Biochemist: What surface does the binder cover on this target, the small RNA 2'-O-methyltransferase from Pseudomonadota?

The target sequence is MTGWLHAQRLDAVRDVIRDRHARSVLDLGCGDGDLLVRIARENGVERVVGIDVCARSLERLRARLDADGPPHATVEILHASLLDAPDRLCGFDCAVLVETIEHLDAGRLGAFERAILGRLRPSTVVVTTPNAEFNALLGVPAHRFRHPDHHFEWDRARFRRWARGAAGRHGYHVGCFDIAGCHPQLGGASQMAVFDLSAPDTGRRTDEADGDHVDDVDVGR

The starting minibinder, 65 residues long, is MIETDDYIVRFRLDGLNLAIVLTDKRTGKTLRMNIEVASPNPSYEGLAEQVIAIFERREARRAGQ

Co-folded model of the target and the binder:
């Protein structure tokens, strides 16, 4: 059973896909496809490509797709590093990286950024990652990460600084949002950056499901 | 169980799955959620603050905000 915070995270990502009217979606780091199978059934989504390095996760994903019956969208699954995504995947409407970047080794984040925002250049990129400020609410000791396979967990200031820098380096606009909860001082259990090649419509901040919007006058007017 | 002037928030932890039930004392309305925690010792006061904030935002939207 998907927990409430995880469901909120998935809903926030799906809301962006719908709001941008994305027809083609890359799920970068798709794992066993908890999000991917939902994206493949979204009205308007015609094509989904999932990429992950973990063969066992992809075996489970393929079994899940077989059991669920054919989705509306065409689905392709690649066993590969997202850094090696083929050139035919350039120019997708949307790429999503849900709870993926925190698993990267130190120093690989730059290569990841260049591969996605520099080479593949989707019209929209959605990144979610844990919000370290929320960790104490979940019982995470101050000296540990939420999961043993995380290489980092950032507070909101650090994530927003990275997102703004990455957007500026590659000619994207970016907005940052609290998702998966809404603690008055600590934000959500996760945080989300939405990169767009074109400026967001009318200067309004992007809506998300029950997640709070960040009150930051510099984000995606 | 955490109680404020306006709310009662109850918790049940089963393994790392935390069930949370908020009751609005004035109306009897409830909000229910399950979350996954990272240890058997989460911040119950912090989570109560979160659940109250979620409930109040939803009630403001329903009232036509």
């Amino acid at each position: 059973m998907t927990g409430w915070l995880h469901a909120q995270r998935l809903d926030a990502v799906r809301d962006v896909i719908r709001d941008r009217h994305a027809r083609s979606v890359l799920d970068l780091g798709c794992g066993d496809g908890d999000l991917l199978v939902r994206i493949a059934r979204e009205n308007g989504v015609e094509r989904v490509v999932g990429i992950d390095v973990c063969a066992r996760s992809l075996e489970r994903l393929r079994a899940r797709l077989d059991a669920d019956g054919p989705p509306h969208a065409t689905v392709e699954i690649l066993h590969a590093s997202l850094l090696d995504a083929p050139d035919r995947l350039c120019g997708f409407d949307c790429a999503v990286l849900v709870e993926t970047i925190e698993h990267l080794d130190a120093g690989r984040l730059g290569a990841f950024e260049r591969a996605i925002l520099g080479r593949l250049r989707p019209s929209t990129v959605v990144v979610t990652t844990p919000n370290a400020e929320f960790n104490a609410l979940l019982g995470v000791p101050a000296h540990r990460f939420r999961h043993p396979d995380h290489h980092f967990e950032w507070d909101r200031a650090r994530f927003r600084r990275w997102a703004r820098g990455a957007a500026g380096r590659h000619g994207y606009h970016v907005g940052c949002f609290d998702i998966a909860g809404c603690h008055p001082q600590l934000g959500g259990a996760s945080q989300m950056a939405v990169f767009d090649l074109s400026a967001p419509d009318t200067g309004r901040r992007t809506d998300e499901a029950d997640g709070d919007h960040v009150d930051d006058v510099d984000v995606g007017r | 169980m955490i109680e404020t002037d306006d709310y009662i928030v109850r918790f049940r932890l089963d393994g790392l799955n935390l069930a949370i039930v908020l009751t609005d004392k004035r109306t009897g309305k409830t909000l229910r959620m399950n979350i996954e925690v990272a240890s058997p010792n989460p911040s119950y006061e912090g989570l109560a603050e979160q659940v109250i904030a979620i409930f109040e935002r939803r009630e403001a939207r329903r009232a036509g905000q």

Structural biologist: It covers a largely hydrophobic patch formed by the target's helical residues W4, L5, F134, L137 and L138, along with loop residues including G139, V140, C182 and H183. The binder's third strand lies against target W4 and L5, the following loop runs along target L137 to V140, and its helix reaches target F134, C182 and H183. All structures and outcomes here are computed predictions, and none comes from an experiment.

Biochemist: Each step alters the incumbent, the best design so far. What happens with P to F at position 42?

Structural biologist: Predicted affinity decreases. In the binder's loop, P42 rests against target L138. The variant cannot be placed reliably, so it is only a guess that the aromatic ring is too bulky or that proline's rigidity is missed.

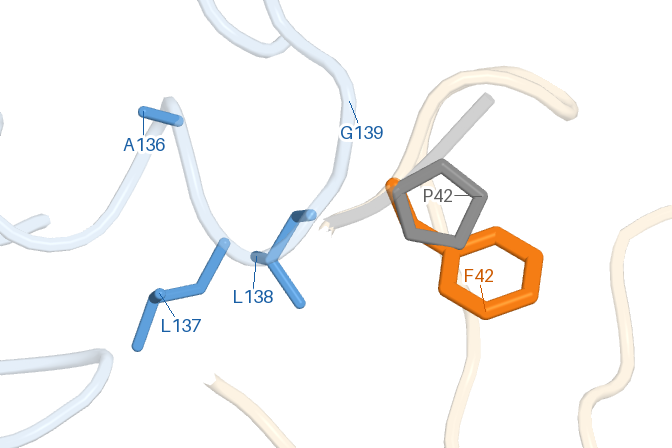
P to F at position 42, with the old side chain gray, the new one orange and target A136 to G139 blue. Throughout, dashed lines are the polar contacts of just the one model drawn; a bond that most other predictions lack is treated as absent in the text.

Biochemist: And Q to V at position 50, in the helix?

Structural biologist: Predicted affinity increases greatly, and this becomes the incumbent. Valine keeps glutamine's contacts with target F134 and H183 and adds target C182, which binder I54 relinquishes. A compact nonpolar side chain probably suits this hydrophobic spot better than an amide that must shed water.

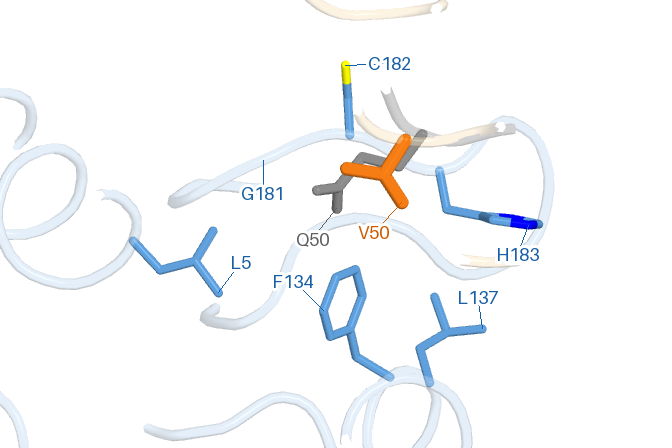
Q to V at position 50, with target F134, C182 and H183.

Biochemist: What about S to T at position 39?

Structural biologist: It is predicted to be neutral, so serine stays. Both loop residues touch target G139 and hydrogen-bond to its backbone. Threonine adds a backbone hydrogen bond with target L138, without apparent benefit.

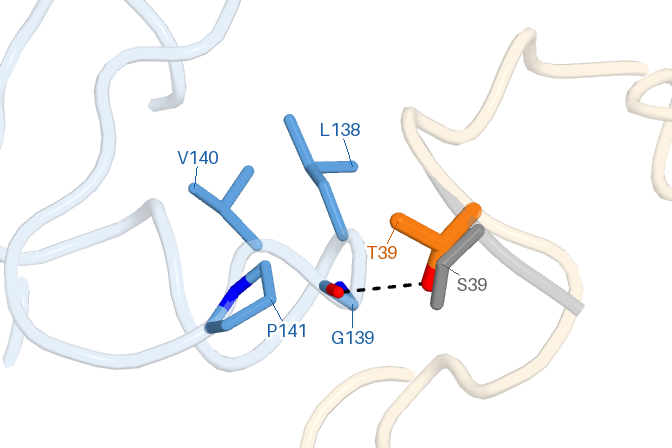
S to T at position 39, beside target L138, G139 and V140.

Biochemist: Suppose I to T at position 35 comes with P to A at position 42?

Structural biologist: That is expected to be a much weaker binder. On the third strand, I35 sits against target L5, which threonine only grazes. Alanine preserves proline's contact with target L138. Elsewhere, binder S39 loses its packing against target G139, while binder I54 gains target Q8 and G181. Poorer hydrophobic packing and a looser loop are both plausible causes, but this step cannot separate them.

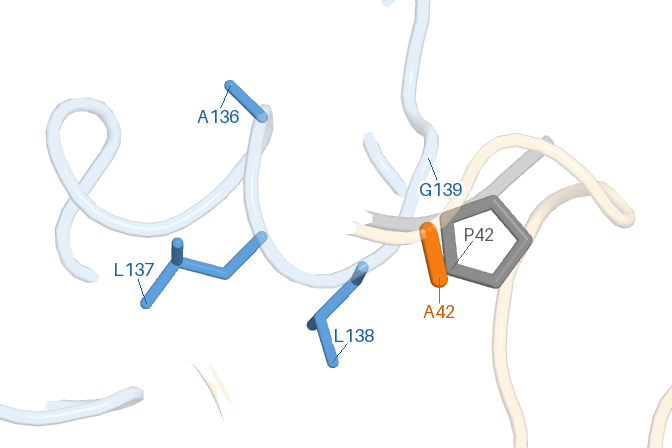
P to A at position 42, near target L137 and L138.

Biochemist: How does M to I at position 33 fare?

Structural biologist: Predicted affinity is essentially unchanged, and methionine remains. Either side chain leans on target W4 from the third strand, suggesting that the indole accepts more than one hydrophobic shape here.

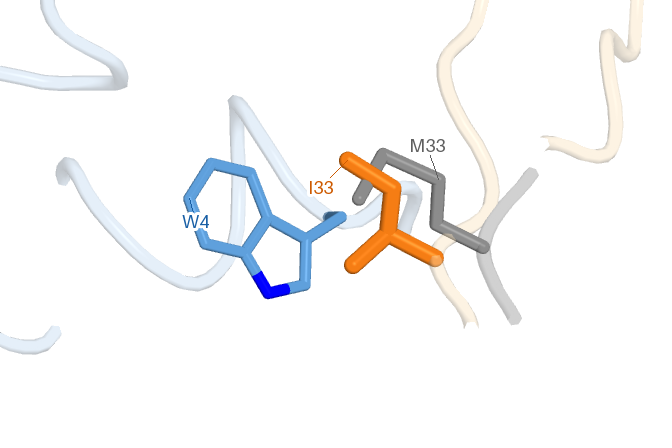
M to I at position 33, with target W4.

Biochemist: What of G to R at position 46 with R to K at position 61?

Structural biologist: This pair of helix changes is predicted to be deleterious. Binder G46 just brushes target L137 and H183, whereas arginine lies against target L137 and L186. Position 61 has no persistent contact in either the incumbent or the variant. The added packing does not explain the decline.

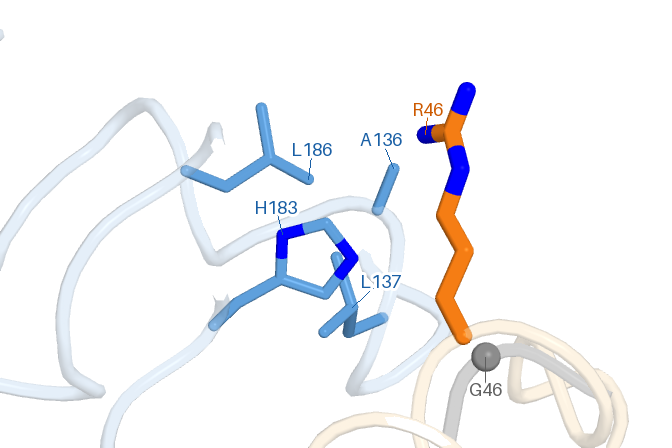
G to R at position 46, with target L137, H183 and L186.

Biochemist: And A to L at position 38, in the loop?

Structural biologist: Predicted affinity decreases. Leucine retains alanine's backbone hydrogen bond to target L138 and contact with V140, and adds packing against target L138 and R146. Binder N34 and E49 also gain packing, on target M1 and H183 respectively. However, binder V37 loses target L138, so the larger residue may displace its neighbor.

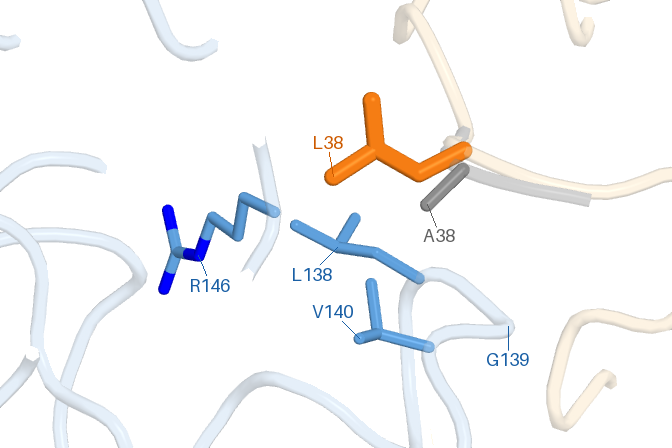
A to L at position 38, with target L138, V140 and R146.

Biochemist: What follows from I to L at position 35 plus R to F at position 58?

Structural biologist: A weaker binder is expected. Leucine still meets target L5, and phenylalanine on the helix settles against target W4, which arginine hardly reaches. But the backbone hydrogen bond between binder N34 and target W4 disappears. That loss may outweigh the aromatic contact, and either change could cause it.

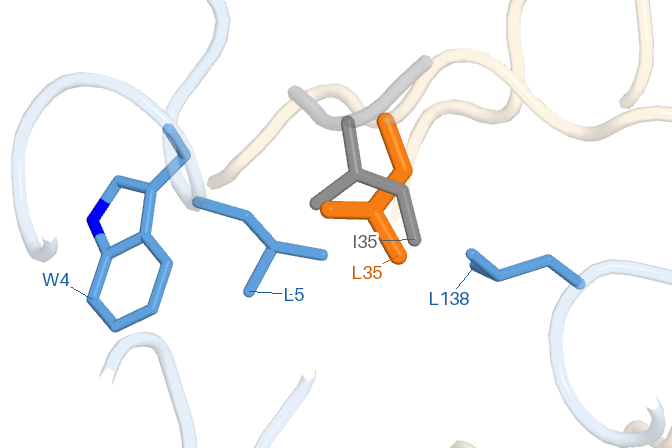
I to L at position 35, with target W4, L5 and L138.

Biochemist: How about N to D at position 17?

Structural biologist: The change is predicted to be neutral and is not kept. On the second strand, asparagine only skims target M1, and aspartate has no lasting contact, so little seems to be at stake.

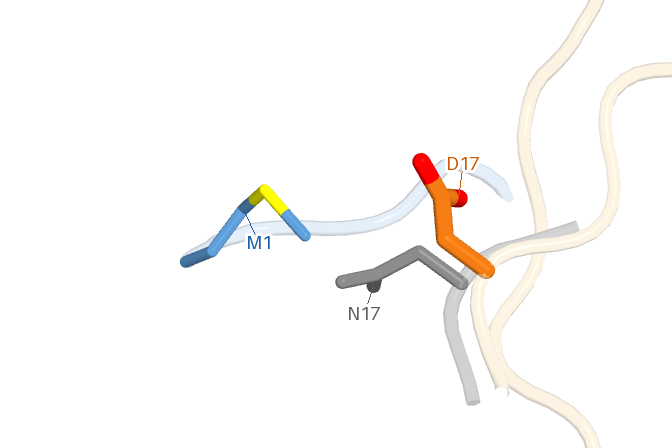
N to D at position 17, with target M1.

Biochemist: What about V to M at position 37 together with A to I at position 38?

Structural biologist: Predicted affinity decreases sharply. In the incumbent, V37 contacts target L138, while A38 bonds to that residue's backbone and touches target V140. No dependable arrangement emerges for the variant. Two larger side chains might crowd this loop, though neither can be singled out.

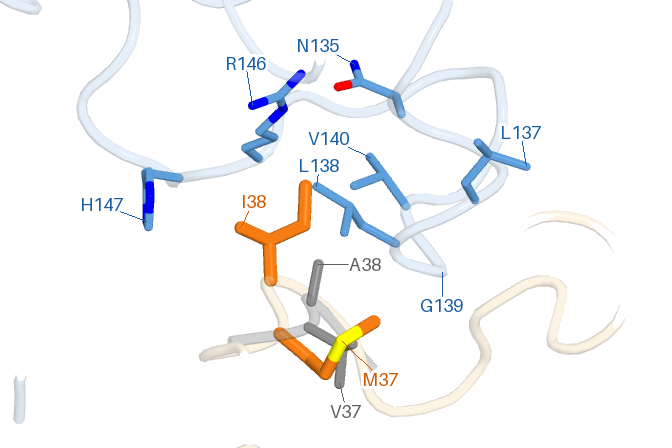
V to M at position 37 and A to I at position 38, overlaid on the incumbent's pose near target L138, V140 and R146.

Biochemist: And N to H at position 34?

Structural biologist: Predicted affinity holds about level, so asparagine stays. Histidine adds contact with target M1 and preserves the strand's hydrogen bond to target W4. That bond joins the two backbones, which may explain why the side chain can vary.

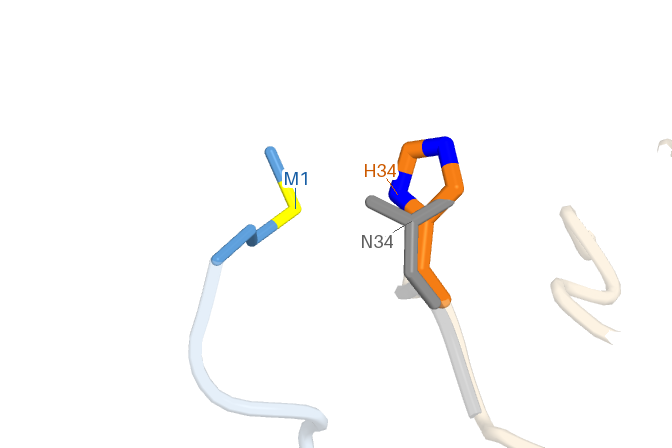
N to H at position 34, beside target M1.

Biochemist: What happens with N to E at position 17 and V to R at position 50?

Structural biologist: Together they are predicted to be strongly deleterious. Binder N17 is peripheral, whereas V50 nestles among target F134, C182 and H183. A long, charged side chain there is the likelier problem, but the variant's placement is uncertain and the changes are not isolated.

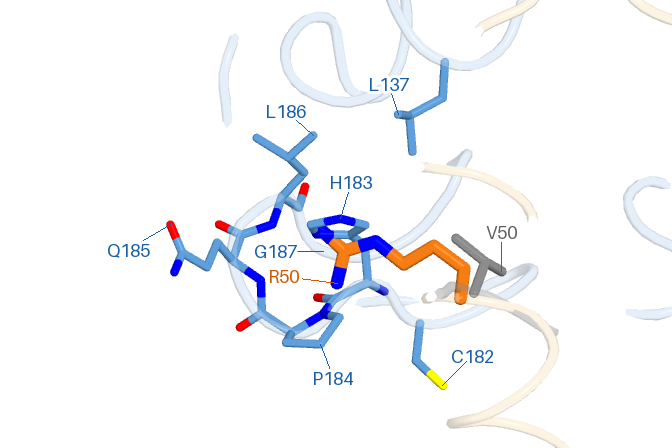
V to R at position 50, overlaid on the incumbent's pose near target L137, C182 and H183.

Biochemist: What does N to Q at position 41 do?

Structural biologist: It is predicted to be neutral, and the incumbent stands. Either amide makes only glancing contact with target G139 from the loop. Binder R57 picks up target D210, to no evident advantage.

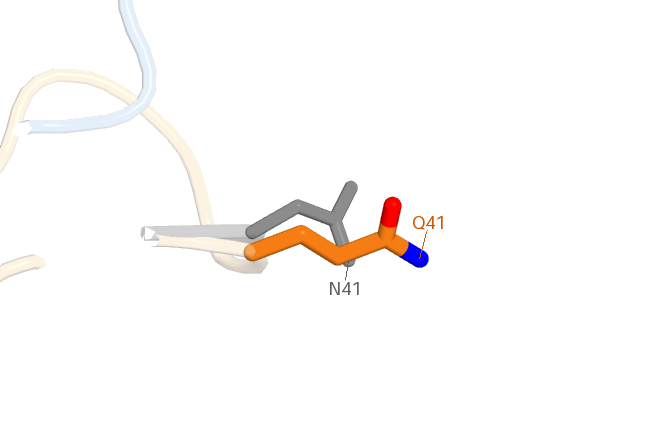
N to Q at position 41, with no target residue near enough to draw.

Biochemist: And I to E at position 54 with R to K at position 57?

Structural biologist: This is expected to be a much stronger binder, and both helix changes join V50 in the incumbent. Glutamate lies against target W4, as isoleucine does, while lysine gives up arginine's faint contact with target C182. Binder I35 gains packing against target W4, and binder E49 against target H183. The interface may settle more snugly, but the local contacts do not explain so large a gain, and neither change alone can be credited.

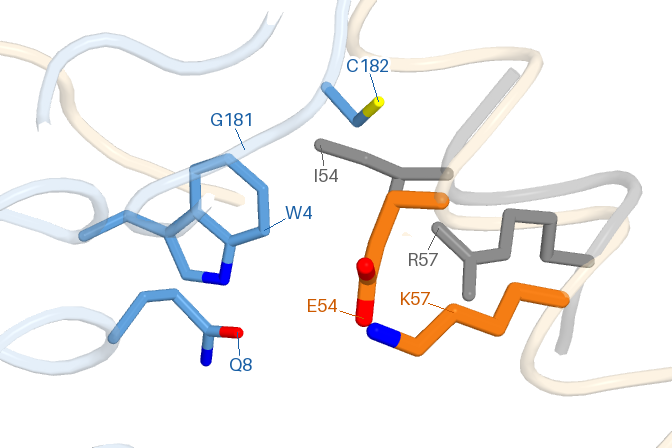
I to E at position 54 and R to K at position 57, with target W4, Q8, G181 and C182.

Biochemist: How does A to M at position 38 fare with P to N at position 42?

Structural biologist: Predicted affinity decreases. Methionine keeps alanine's contacts and reaches target R146. Asparagine rests on target L138, which proline only brushes in this incumbent, and binder S39 gains a backbone hydrogen bond to that leucine. These additions do not account for the outcome, although extra bulk or lost loop rigidity might.

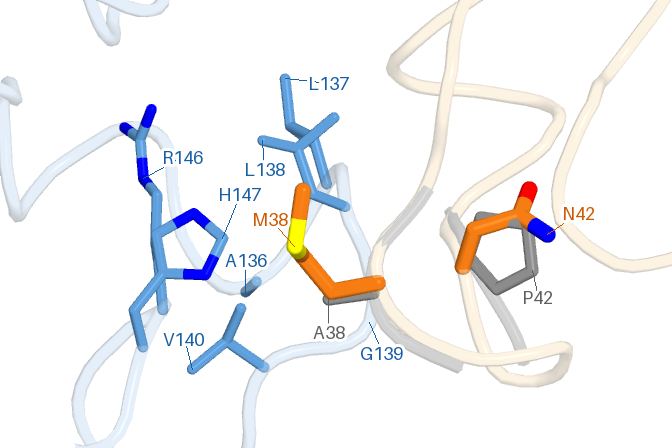
A to M at position 38 and P to N at position 42, with target L138, V140 and R146.

Biochemist: What about A to S at position 19?

Structural biologist: Predicted affinity stays about the same, and alanine is retained. Neither residue on the second strand makes sustained contact with the target, so the hydroxyl presumably has nothing there to engage.

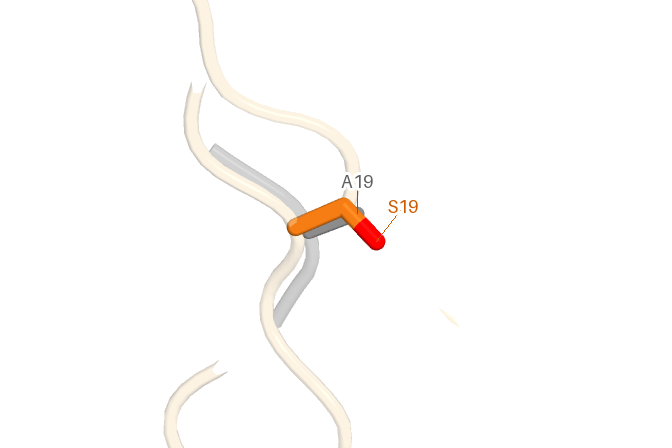
A to S at position 19, with no target residue close enough to show.

Biochemist: Which design comes out best overall?

Structural biologist: The one carrying Q to V at position 50, I to E at position 54 and R to K at position 57. It is expected to be a far stronger binder than the start, and its interface is modelled with confidence.

Its sequence is MIETDDYIVRFRLDGLNLAIVLTDKRTGKTLRMNIEVASPNPSYEGLAEVVIAEFEKREARRAGQ

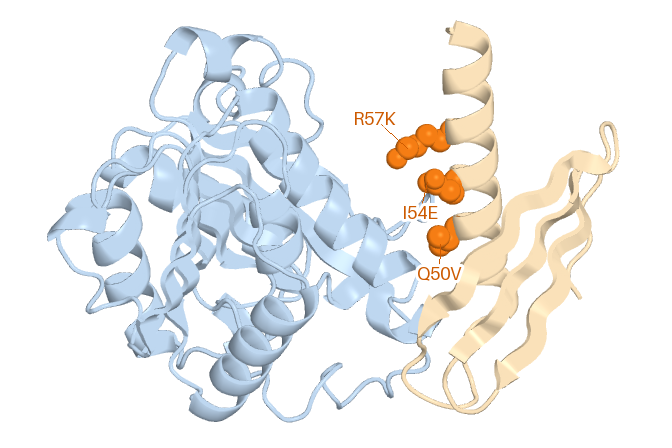
The whole final complex, with the target pale blue, the binder pale orange and side chains that differ from the start as orange spheres.

Biochemist: So what does this target want from a binder?

Structural biologist: The predictions favor hydrophobic packing around a set of backbone hydrogen bonds, which run from binder N34, A38 and S43 to target W4, L138 and L137 respectively. On the binder's strand, methionine or isoleucine at position 33 covers target W4, and I35 covers target W4 and L5. In its loop, they favor compact V37 and A38 against target L138, serine or threonine at position 39 for target G139, and proline at position 42.

On the helix, the clearest preference is a small hydrophobic residue, valine, at position 50, facing target F134 and H183. Nearby, binder L47 meets target L137 and binder E49 hydrogen-bonds to target H183, though neither is varied here. Binder E54 and K57 are favored as a pair.

The predictions argue against bulk at binder positions 38 and 42 and, with less certainty because those changes come in pairs, against replacing I35 or putting arginine at position 46 or 50. Extra contacts alone are a poor guide to predicted affinity on this surface.